Engineer: The target is an antibiotic biosynthesis monooxygenase from Mycobacterium. Its site spans helices, nearby loops and a short stretch of strand, and the binder is an antibody Fv.

Target sequence: MPVTVILELKLKPESVPAAREVMGRALQVTRAFDGNLRTDVLVDEDDEAHWIIYELWDTVEHDEAYRAFRAGEGKLTELPPLLAAPPVKTRYITSDI

Starting design: VH: QVQLVQSGGGLVKPGGSLRLSCAASGFTISRSWMSWIRQAPGKGLEWVSDINKYNGNIEYADFVKGRLTISRDNVKNSMYLHMNSLRVEDTAVYYCARYTLPKSVWGQGTLVTVSA VL: EIVMTQSPGTLSLSPGETATLSCRASQMDPFGYIAWYQQRRGQAPRLLIYGASIRATDTPDRFRGSGSGTDFILTISRLEPEDFAVYYCQYAKPGFRTFGQGTKLEIK

Structure prediction before any mutation:
Amino acid sequence: MPVTVILELKLKPESVPAAREVMGRALQVTRAFDGNLRTDVLVDEDDEAHWIIYELWDTVEHDEAYRAFRAGEGKLTELPPLLAAPPVKTRYITSDI
Amino acid sequence: QVQLVQSGGGLVKPGGSLRLSCAASGFTISRSWMSWIRQAPGKGLEWVSDINKYNGNIEYADFVKGRLTISRDNVKNSMYLHMNSLRVEDTAVYYCARYTLPKSVWGQGTLVTVSA
Amino acid sequence: EIVMTQSPGTLSLSPGETATLSCRASQMDPFGYIAWYQQRRGQAPRLLIYGASIRATDTPDRFRGSGSGTDFILTISRLEPEDFAVYYCQYAKPGFRTFGQGTKLEIK
Repeated sequence: MPVTVILELKLKPESVPAAREVMGRALQVTRAFDGNLRTDVLVDEDDEAHWIIYELWDTVEHDEAYRAFRAGEGKLTELPPLLAAPPVKTRYITSDI
Repeated sequence: QVQLVQSGGGLVKPGGSLRLSCAASGFTISRSWMSWIRQAPGKGLEWVSDINKYNGNIEYADFVKGRLTISRDNVKNSMYLHMNSLRVEDTAVYYCARYTLPKSVWGQGTLVTVSA
Repeated sequence: EIVMTQSPGTLSLSPGETATLSCRASQMDPFGYIAWYQQRRGQAPRLLIYGASIRATDTPDRFRGSGSGTDFILTISRLEPEDFAVYYCQYAKPGFRTFGQGTKLEIK
């Protein structure tokens, strides 16, 4: 069953240009990762430093394998200094409503 | 379990046509970045084309446009390289590949020989 | 427009030695991404390194990728007989891929 992951990033305003480069490179890996069906960067129209990373994964296991990668060999060491707050990750299933 | 099995290929005269096939098992081609890469005898790897997994858009290397085209058949879970107006310099082993991380998948390669 | 240049063309070494293979991109693209592939004689290529420095599945830890900007290095420590092969670097971005011409690592 596909799952949706919403990753909320709150950037330091002065770090937005650097974050675009860091995430631009990082998301090439994300988009190529096994089970990634879609990855989009959504920017708050009222706050350029507030981003949502929208991700669609084929299964929970694919999402979990990708998160394990980012906790280990794929750790994004350049990203934490650019954040104003810790990232918030929330996973959803699609409703039949 | 995950594999790409290629078929087609062979000897063809200049100006001729050929269709290469690439059948996938253990994954869904329509949800994958798929590529064709070729290698002339004794030479290096050369990118031919990609299919974008999100929207199905196809990109070709500049040398290929108009002569080689890529397609998918999602029911058969297969990808094809349609080759037309072949030239002697198109002689190569042709690989299909799935660009997947952390491990990619490559077919075994199919030889195409273009010779008078 | 982006050309990948590998050096040396051929590298002759013995098992147990360390190989250093270089790859230069003609341009810097912030969204570009570097991969390294190994091709043993008679086989399809296999992915070794992606994102310039991250080992693919089953890549031994003696393989290390490094570099930034336009200059990238593959280091292979403690060469094993199966490491004598051709190595290709690849530059990739959405809609475009290109390989270097390859470095042949041969047994001396």

Analyst: The structures and outcomes here all come from computation, with no experiment behind them. Numbering is sequential along each chain; H: and L: mark the binder's heavy and light chains, and target residues have no prefix.

In the starting model, CDR-H3 lies against V29, A32, F33 and D34, while the light chain reaches F69 and E73. Each candidate is compared with the reference, the best design so far.

Engineer: L:I54, in CDR-L2, rests against F69. What does L:I54Y do?

Analyst: The modelled interface improves greatly, and this candidate becomes the reference. Tyrosine keeps F69 and also reaches E73 and G74. Its long, flat side chain probably covers surface that isoleucine cannot.

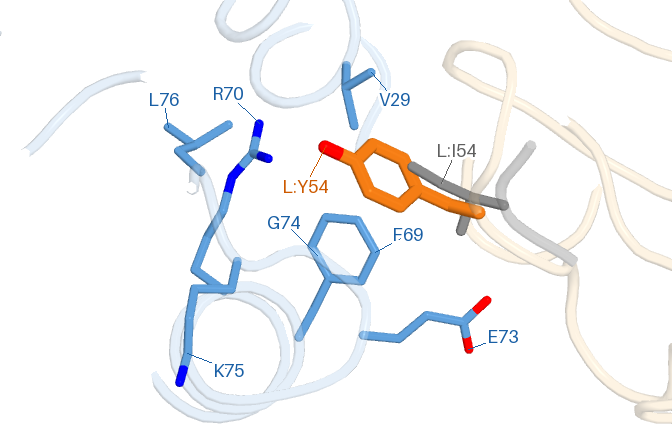
L:I54Y near F69, E73 and G74, with the old side chain gray, the new one orange and target residues blue. Dashes in these pictures mark polar contacts in a single prediction; the text follows the consensus of the predictions, so the two can differ.

Engineer: That tyrosine now touches F69, E73 and G74. What about L:Y54D?

Analyst: The predicted effect is strongly negative. Aspartate retains only F69, and H:T100 loses a hydrogen bond to the A32 backbone. The swap likely suffers both from removing the ring and from putting negative charge near E73.

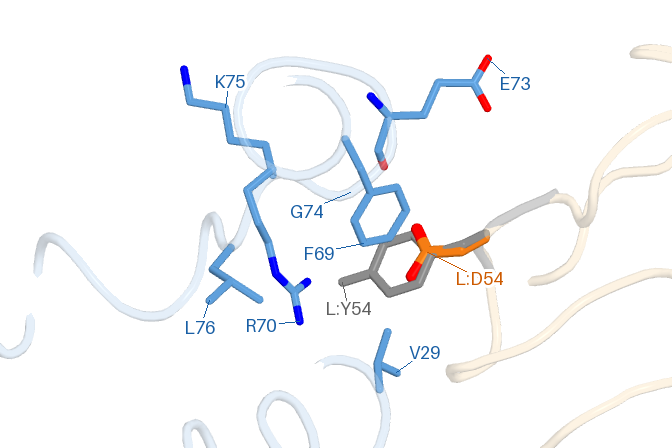
L:Y54D beside F69, E73 and G74.

Engineer: In CDR-H3, H:L101 contacts V29, A32 and F33, and its backbone hydrogen-bonds to those of A32 and D34. How does H:L101W fare?

Analyst: The modelled interface deteriorates. Tryptophan keeps the same partners, while H:Y99 loses contact with A32 and H:Y54 gains a hydrogen bond to the T39 backbone. The bulky indole may nudge its neighbours out of place, though the contacts give no clear cause.

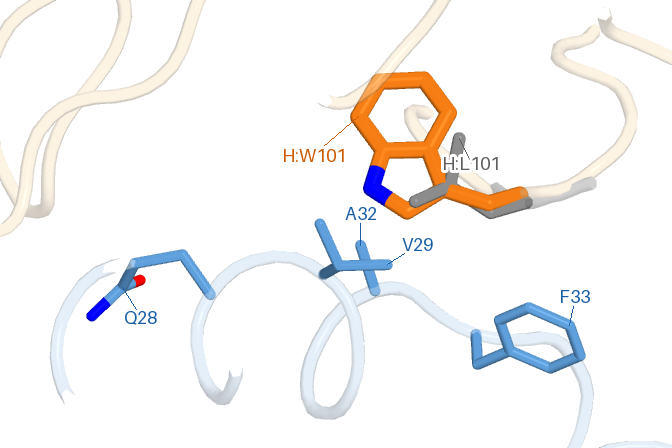
H:L101W with Q28, V29, A32 and F33.

Engineer: And H:L101R, replacing the same leucine against V29, A32 and F33?

Analyst: Here the predicted effect is large and negative. The residue's backbone bonds survive, but its V29 contact goes, as do the hydrogen bonds from H:Y54 to N36 and H:T100 to A32. A charged group is probably costly to bury in this hydrophobic patch.

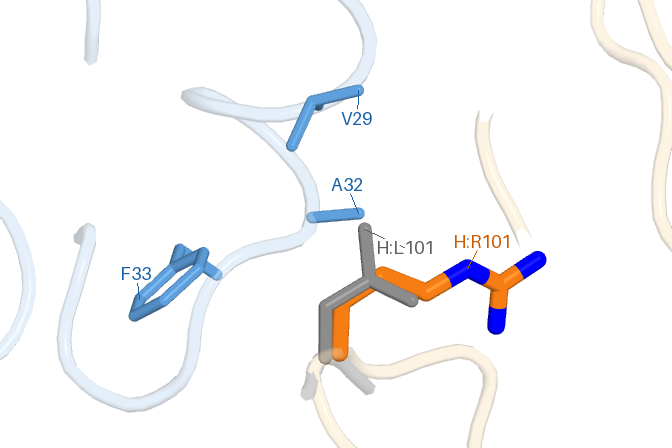
H:L101R facing V29, A32 and F33.

Engineer: The framework residue L:Y50 touches V29, F33 and F69 in the reference. What happens with L:Y50L?

Analyst: The modelled interface deteriorates sharply. Leucine reaches only V29, and its neighbours rearrange: H:L101 trades its packing against V29 and A32 for F69, and L:Y54 picks up V29. Tyrosine seems to span the target's aromatic rings in a way leucine cannot.

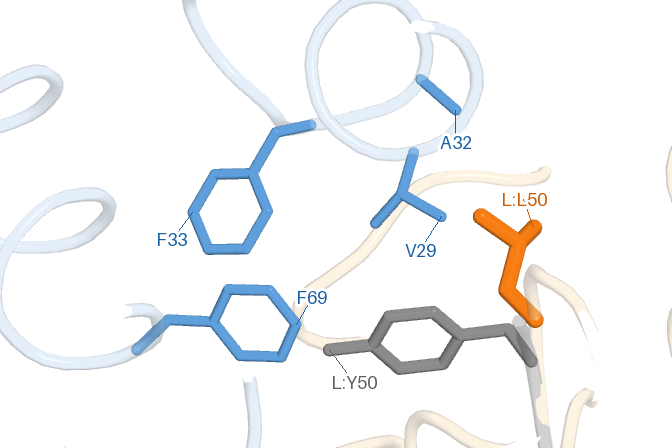
L:Y50L among V29, A32, F33 and F69.

Engineer: L:F96, in CDR-L3, has no lasting contact with the target. What comes of L:F96V?

Analyst: The predicted effect is neutral, so the reference stays. Valine makes no persistent contact either, which probably explains why the smaller side chain is tolerated.

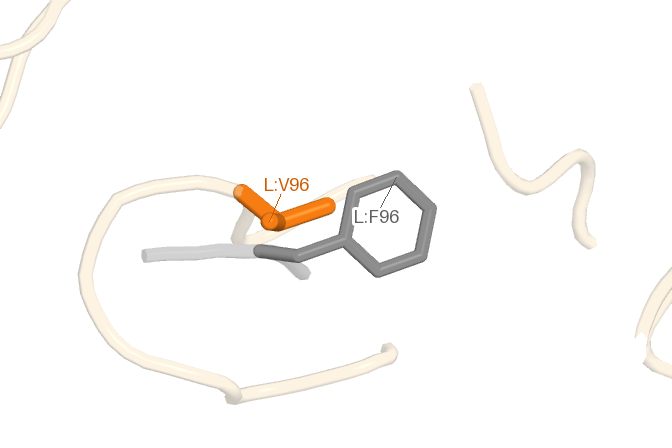
L:F96V, with no target residue near enough to draw.

Engineer: Back to L:Y54, lying against F69, E73 and G74. How does L:Y54Q compare?

Analyst: It has a strongly negative predicted effect. Glutamine touches only F69, and the H:T100 bond to A32 is lost, despite some new heavy-chain contacts. Since glutamine is uncharged, repulsion alone cannot account for the results here. Isoleucine, aspartate and glutamine all miss E73 and G74, which points to the reach of the tyrosine ring.

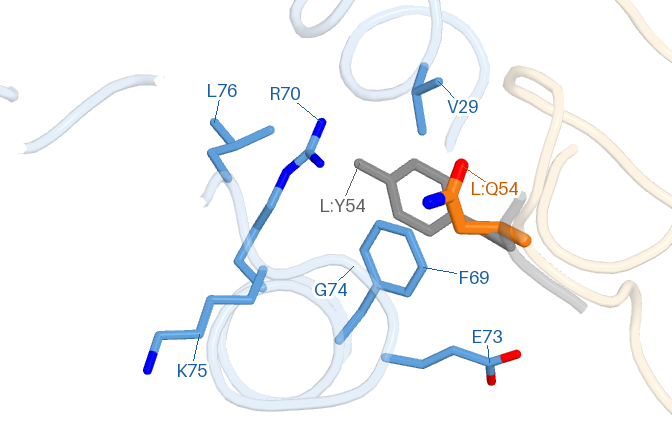
L:Y54Q alongside F69, E73 and G74.

Engineer: H:P102 sits against F33 from CDR-H3. What is the prediction for H:P102K?

Analyst: A large deterioration of the modelled interface. The binder cannot be placed reliably, so there are no new contacts to interpret. Proline restricts the backbone and may hold the preceding residue in position to bond with A32 and D34.

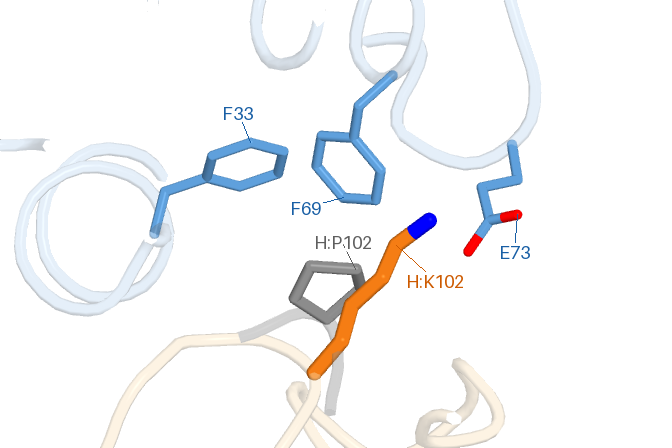
H:P102K with F33, F69 and E73.

Engineer: H:K53, in CDR-H2, hydrogen-bonds to the backbone of the target's R31 and N36. What if H:K53E reverses its charge?

Analyst: The modelled interface deteriorates badly. Glutamate finds no stable partner, and H:Y54 loses its bond to N36. Lysine presumably donates hydrogen bonds to backbone carbonyl oxygens, which a carboxylate cannot do.

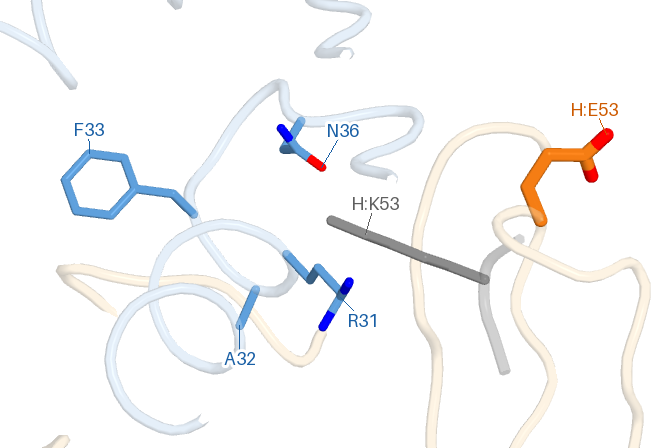
H:K53E near the target's R31, A32 and N36.

Engineer: And if H:K53Q replaces that lysine and its bonds to R31 and N36?

Analyst: The modelled interface holds about level, and the reference keeps lysine. Glutamine makes the same backbone bonds and touches L37. Elsewhere, H:W33 gains contact with R31, while H:Y54 and H:T100 lose hydrogen bonds. An amide can donate too, so this position appears to need a donor more than a positive charge.

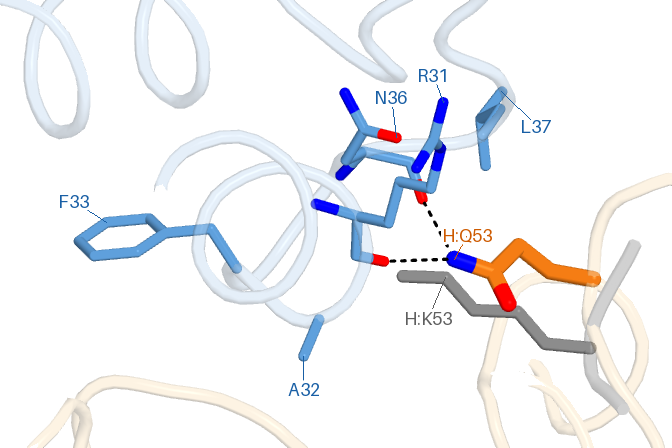
H:K53Q beside the target's R31, N36 and L37.

Engineer: H:P102F puts an aromatic ring where proline meets F33. How does that go?

Analyst: The predicted effect is heavily negative, and no trustworthy arrangement of the complex emerges. A target phenylalanine next door does not guarantee stacking; the new ring may lack room, or the loop may lose its shape.

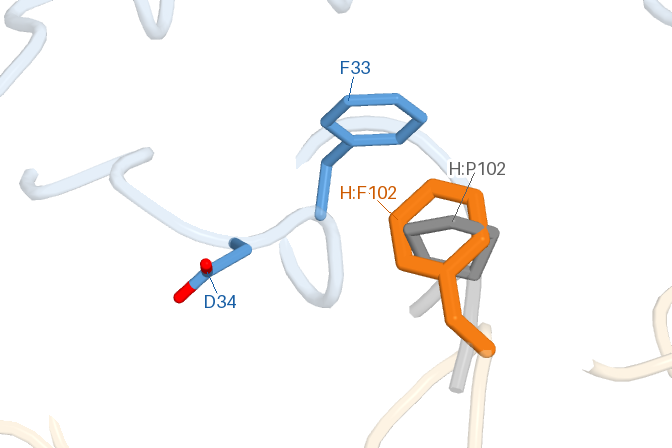
H:P102F next to F33 and D34.

Engineer: What about L:Y50V, at the tyrosine that spans V29, F33 and F69?

Analyst: The modelled interface deteriorates severely, leaving the binder's placement too uncertain to read contacts. Taken with the leucine candidate, this suggests that a smaller hydrophobic side chain cannot stand in for the ring.

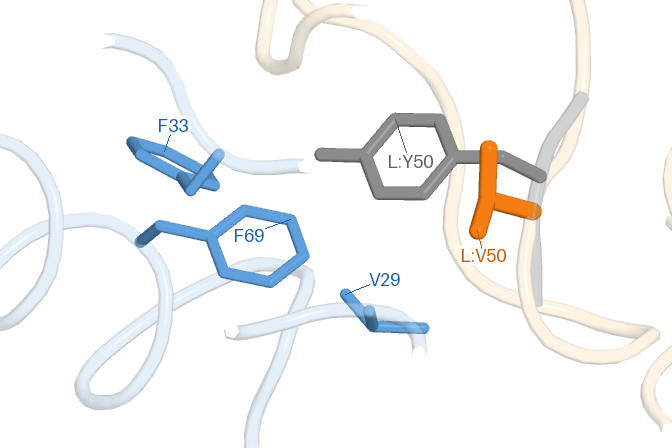
L:Y50V with V29, F33 and F69.

Engineer: H:P102M exchanges the proline on F33 for a flexible, nonpolar side chain. What follows?

Analyst: A strongly negative predicted effect, again without a dependable model of the complex. Charged, aromatic and flexible nonpolar replacements all fare alike, so proline's compact shape or backbone constraint is probably what matters.

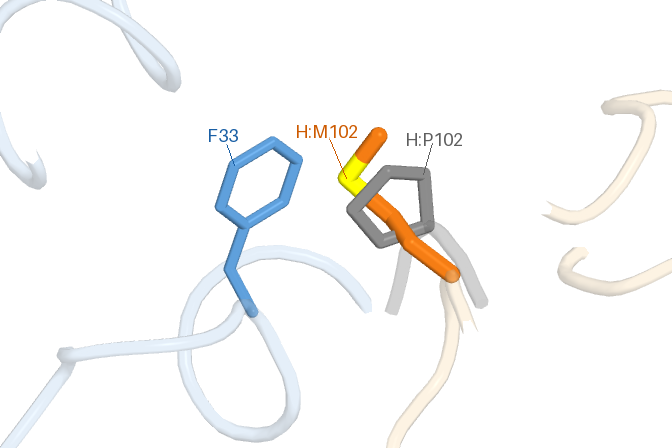
H:P102M beside F33.

Engineer: In CDR-L1, L:P30 leans on E21. What does L:P30S change?

Analyst: The predicted effect is negligible, and the swap is not carried forward. Serine hydrogen-bonds to E21, apparently an even trade for proline's packing. This loop seems less dependent on its proline than CDR-H3 is.

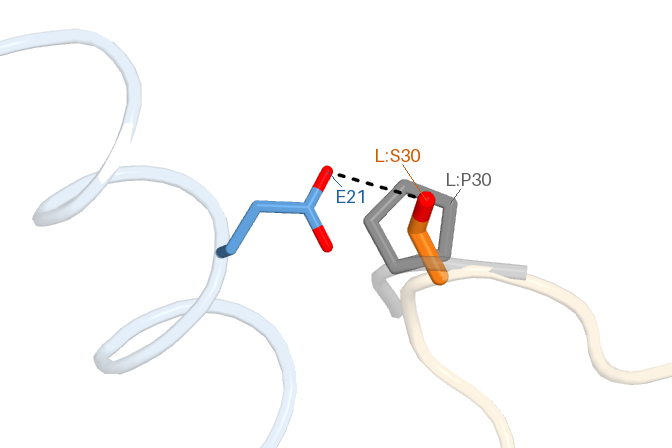
L:P30S next to E21.

Engineer: Its neighbour L:F31 touches G24. How does L:F31K turn out?

Analyst: The predicted effect is positive, and the swap joins L:I54Y in the reference. Lysine lies against R25, while L:P94 loses contact with Q28. These contacts do not explain the gain, particularly as lysine and arginine carry the same charge.

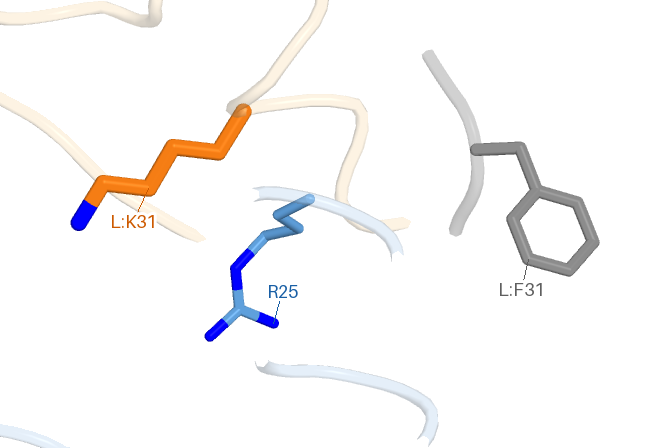
L:F31K near R25, with the old binder superimposed on the new pose.

Engineer: In this reference, H:L101 still touches V29, A32 and F33, with backbone bonds to A32 and D34. What about H:L101F?

Analyst: The modelled interface improves, making this the new reference. Phenylalanine preserves all those interactions. Around it, H:W33 gains contact with R31 and A32, and L:K31 with G24, while H:Y54 lets go of R31, N36 and L37. Phenylalanine may fill the hydrophobic patch better than leucine, without tryptophan's bulk or arginine's charge.

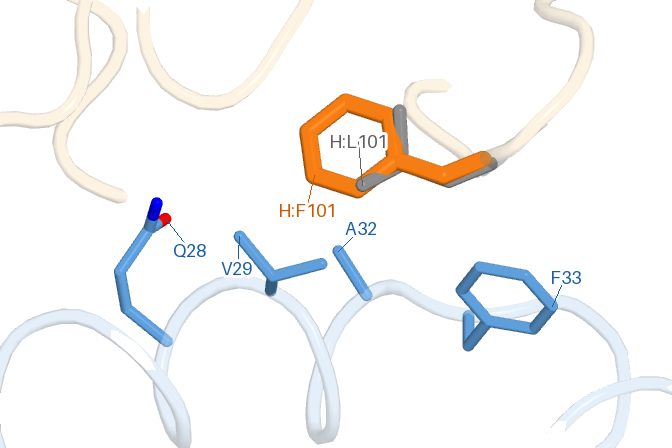
H:L101F with Q28, V29, A32 and F33.

Engineer: Which design comes out best overall?

Analyst: The one carrying H:L101F/L:F31K/L:I54Y. Its interface is confidently predicted and greatly improved over the starting model.

Final design: VH: QVQLVQSGGGLVKPGGSLRLSCAASGFTISRSWMSWIRQAPGKGLEWVSDINKYNGNIEYADFVKGRLTISRDNVKNSMYLHMNSLRVEDTAVYYCARYTFPKSVWGQGTLVTVSA VL: EIVMTQSPGTLSLSPGETATLSCRASQMDPKGYIAWYQQRRGQAPRLLIYGASYRATDTPDRFRGSGSGTDFILTISRLEPEDFAVYYCQYAKPGFRTFGQGTKLEIK

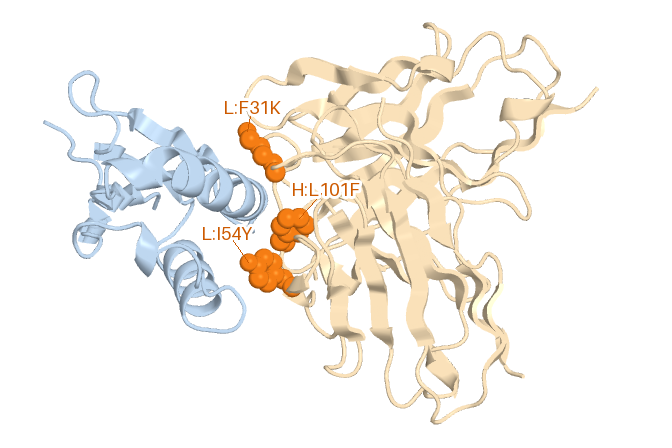
The whole final complex, with the target pale blue, the binder pale orange and side chains that differ from the start as orange spheres.

Engineer: What does this target want from a binder?

Analyst: The predictions favor aromatic cover over the hydrophobic patch formed by V29, A32, F33 and F69. That means phenylalanine at H:101, tyrosine at L:50, and tyrosine at L:54 reaching on to E73 and G74. They also favor proline at H:102, beside the backbone pairing with A32 and D34, and a hydrogen-bond donor such as lysine or glutamine at H:53.

Salt bridges from H:R31 to D58, H:R98 to D34 and L:R55 to E73 appear in both the starting and final models, though no swap tests them. Lysine is preferred to phenylalanine at L:31 for unclear reasons, while L:30 tolerates serine and L:96 valine.

The predictions argue against smaller, nonaromatic residues at L:50 or L:54, acidic ones at H:53 or L:54, arginine or tryptophan at H:101, and giving up the proline at H:102.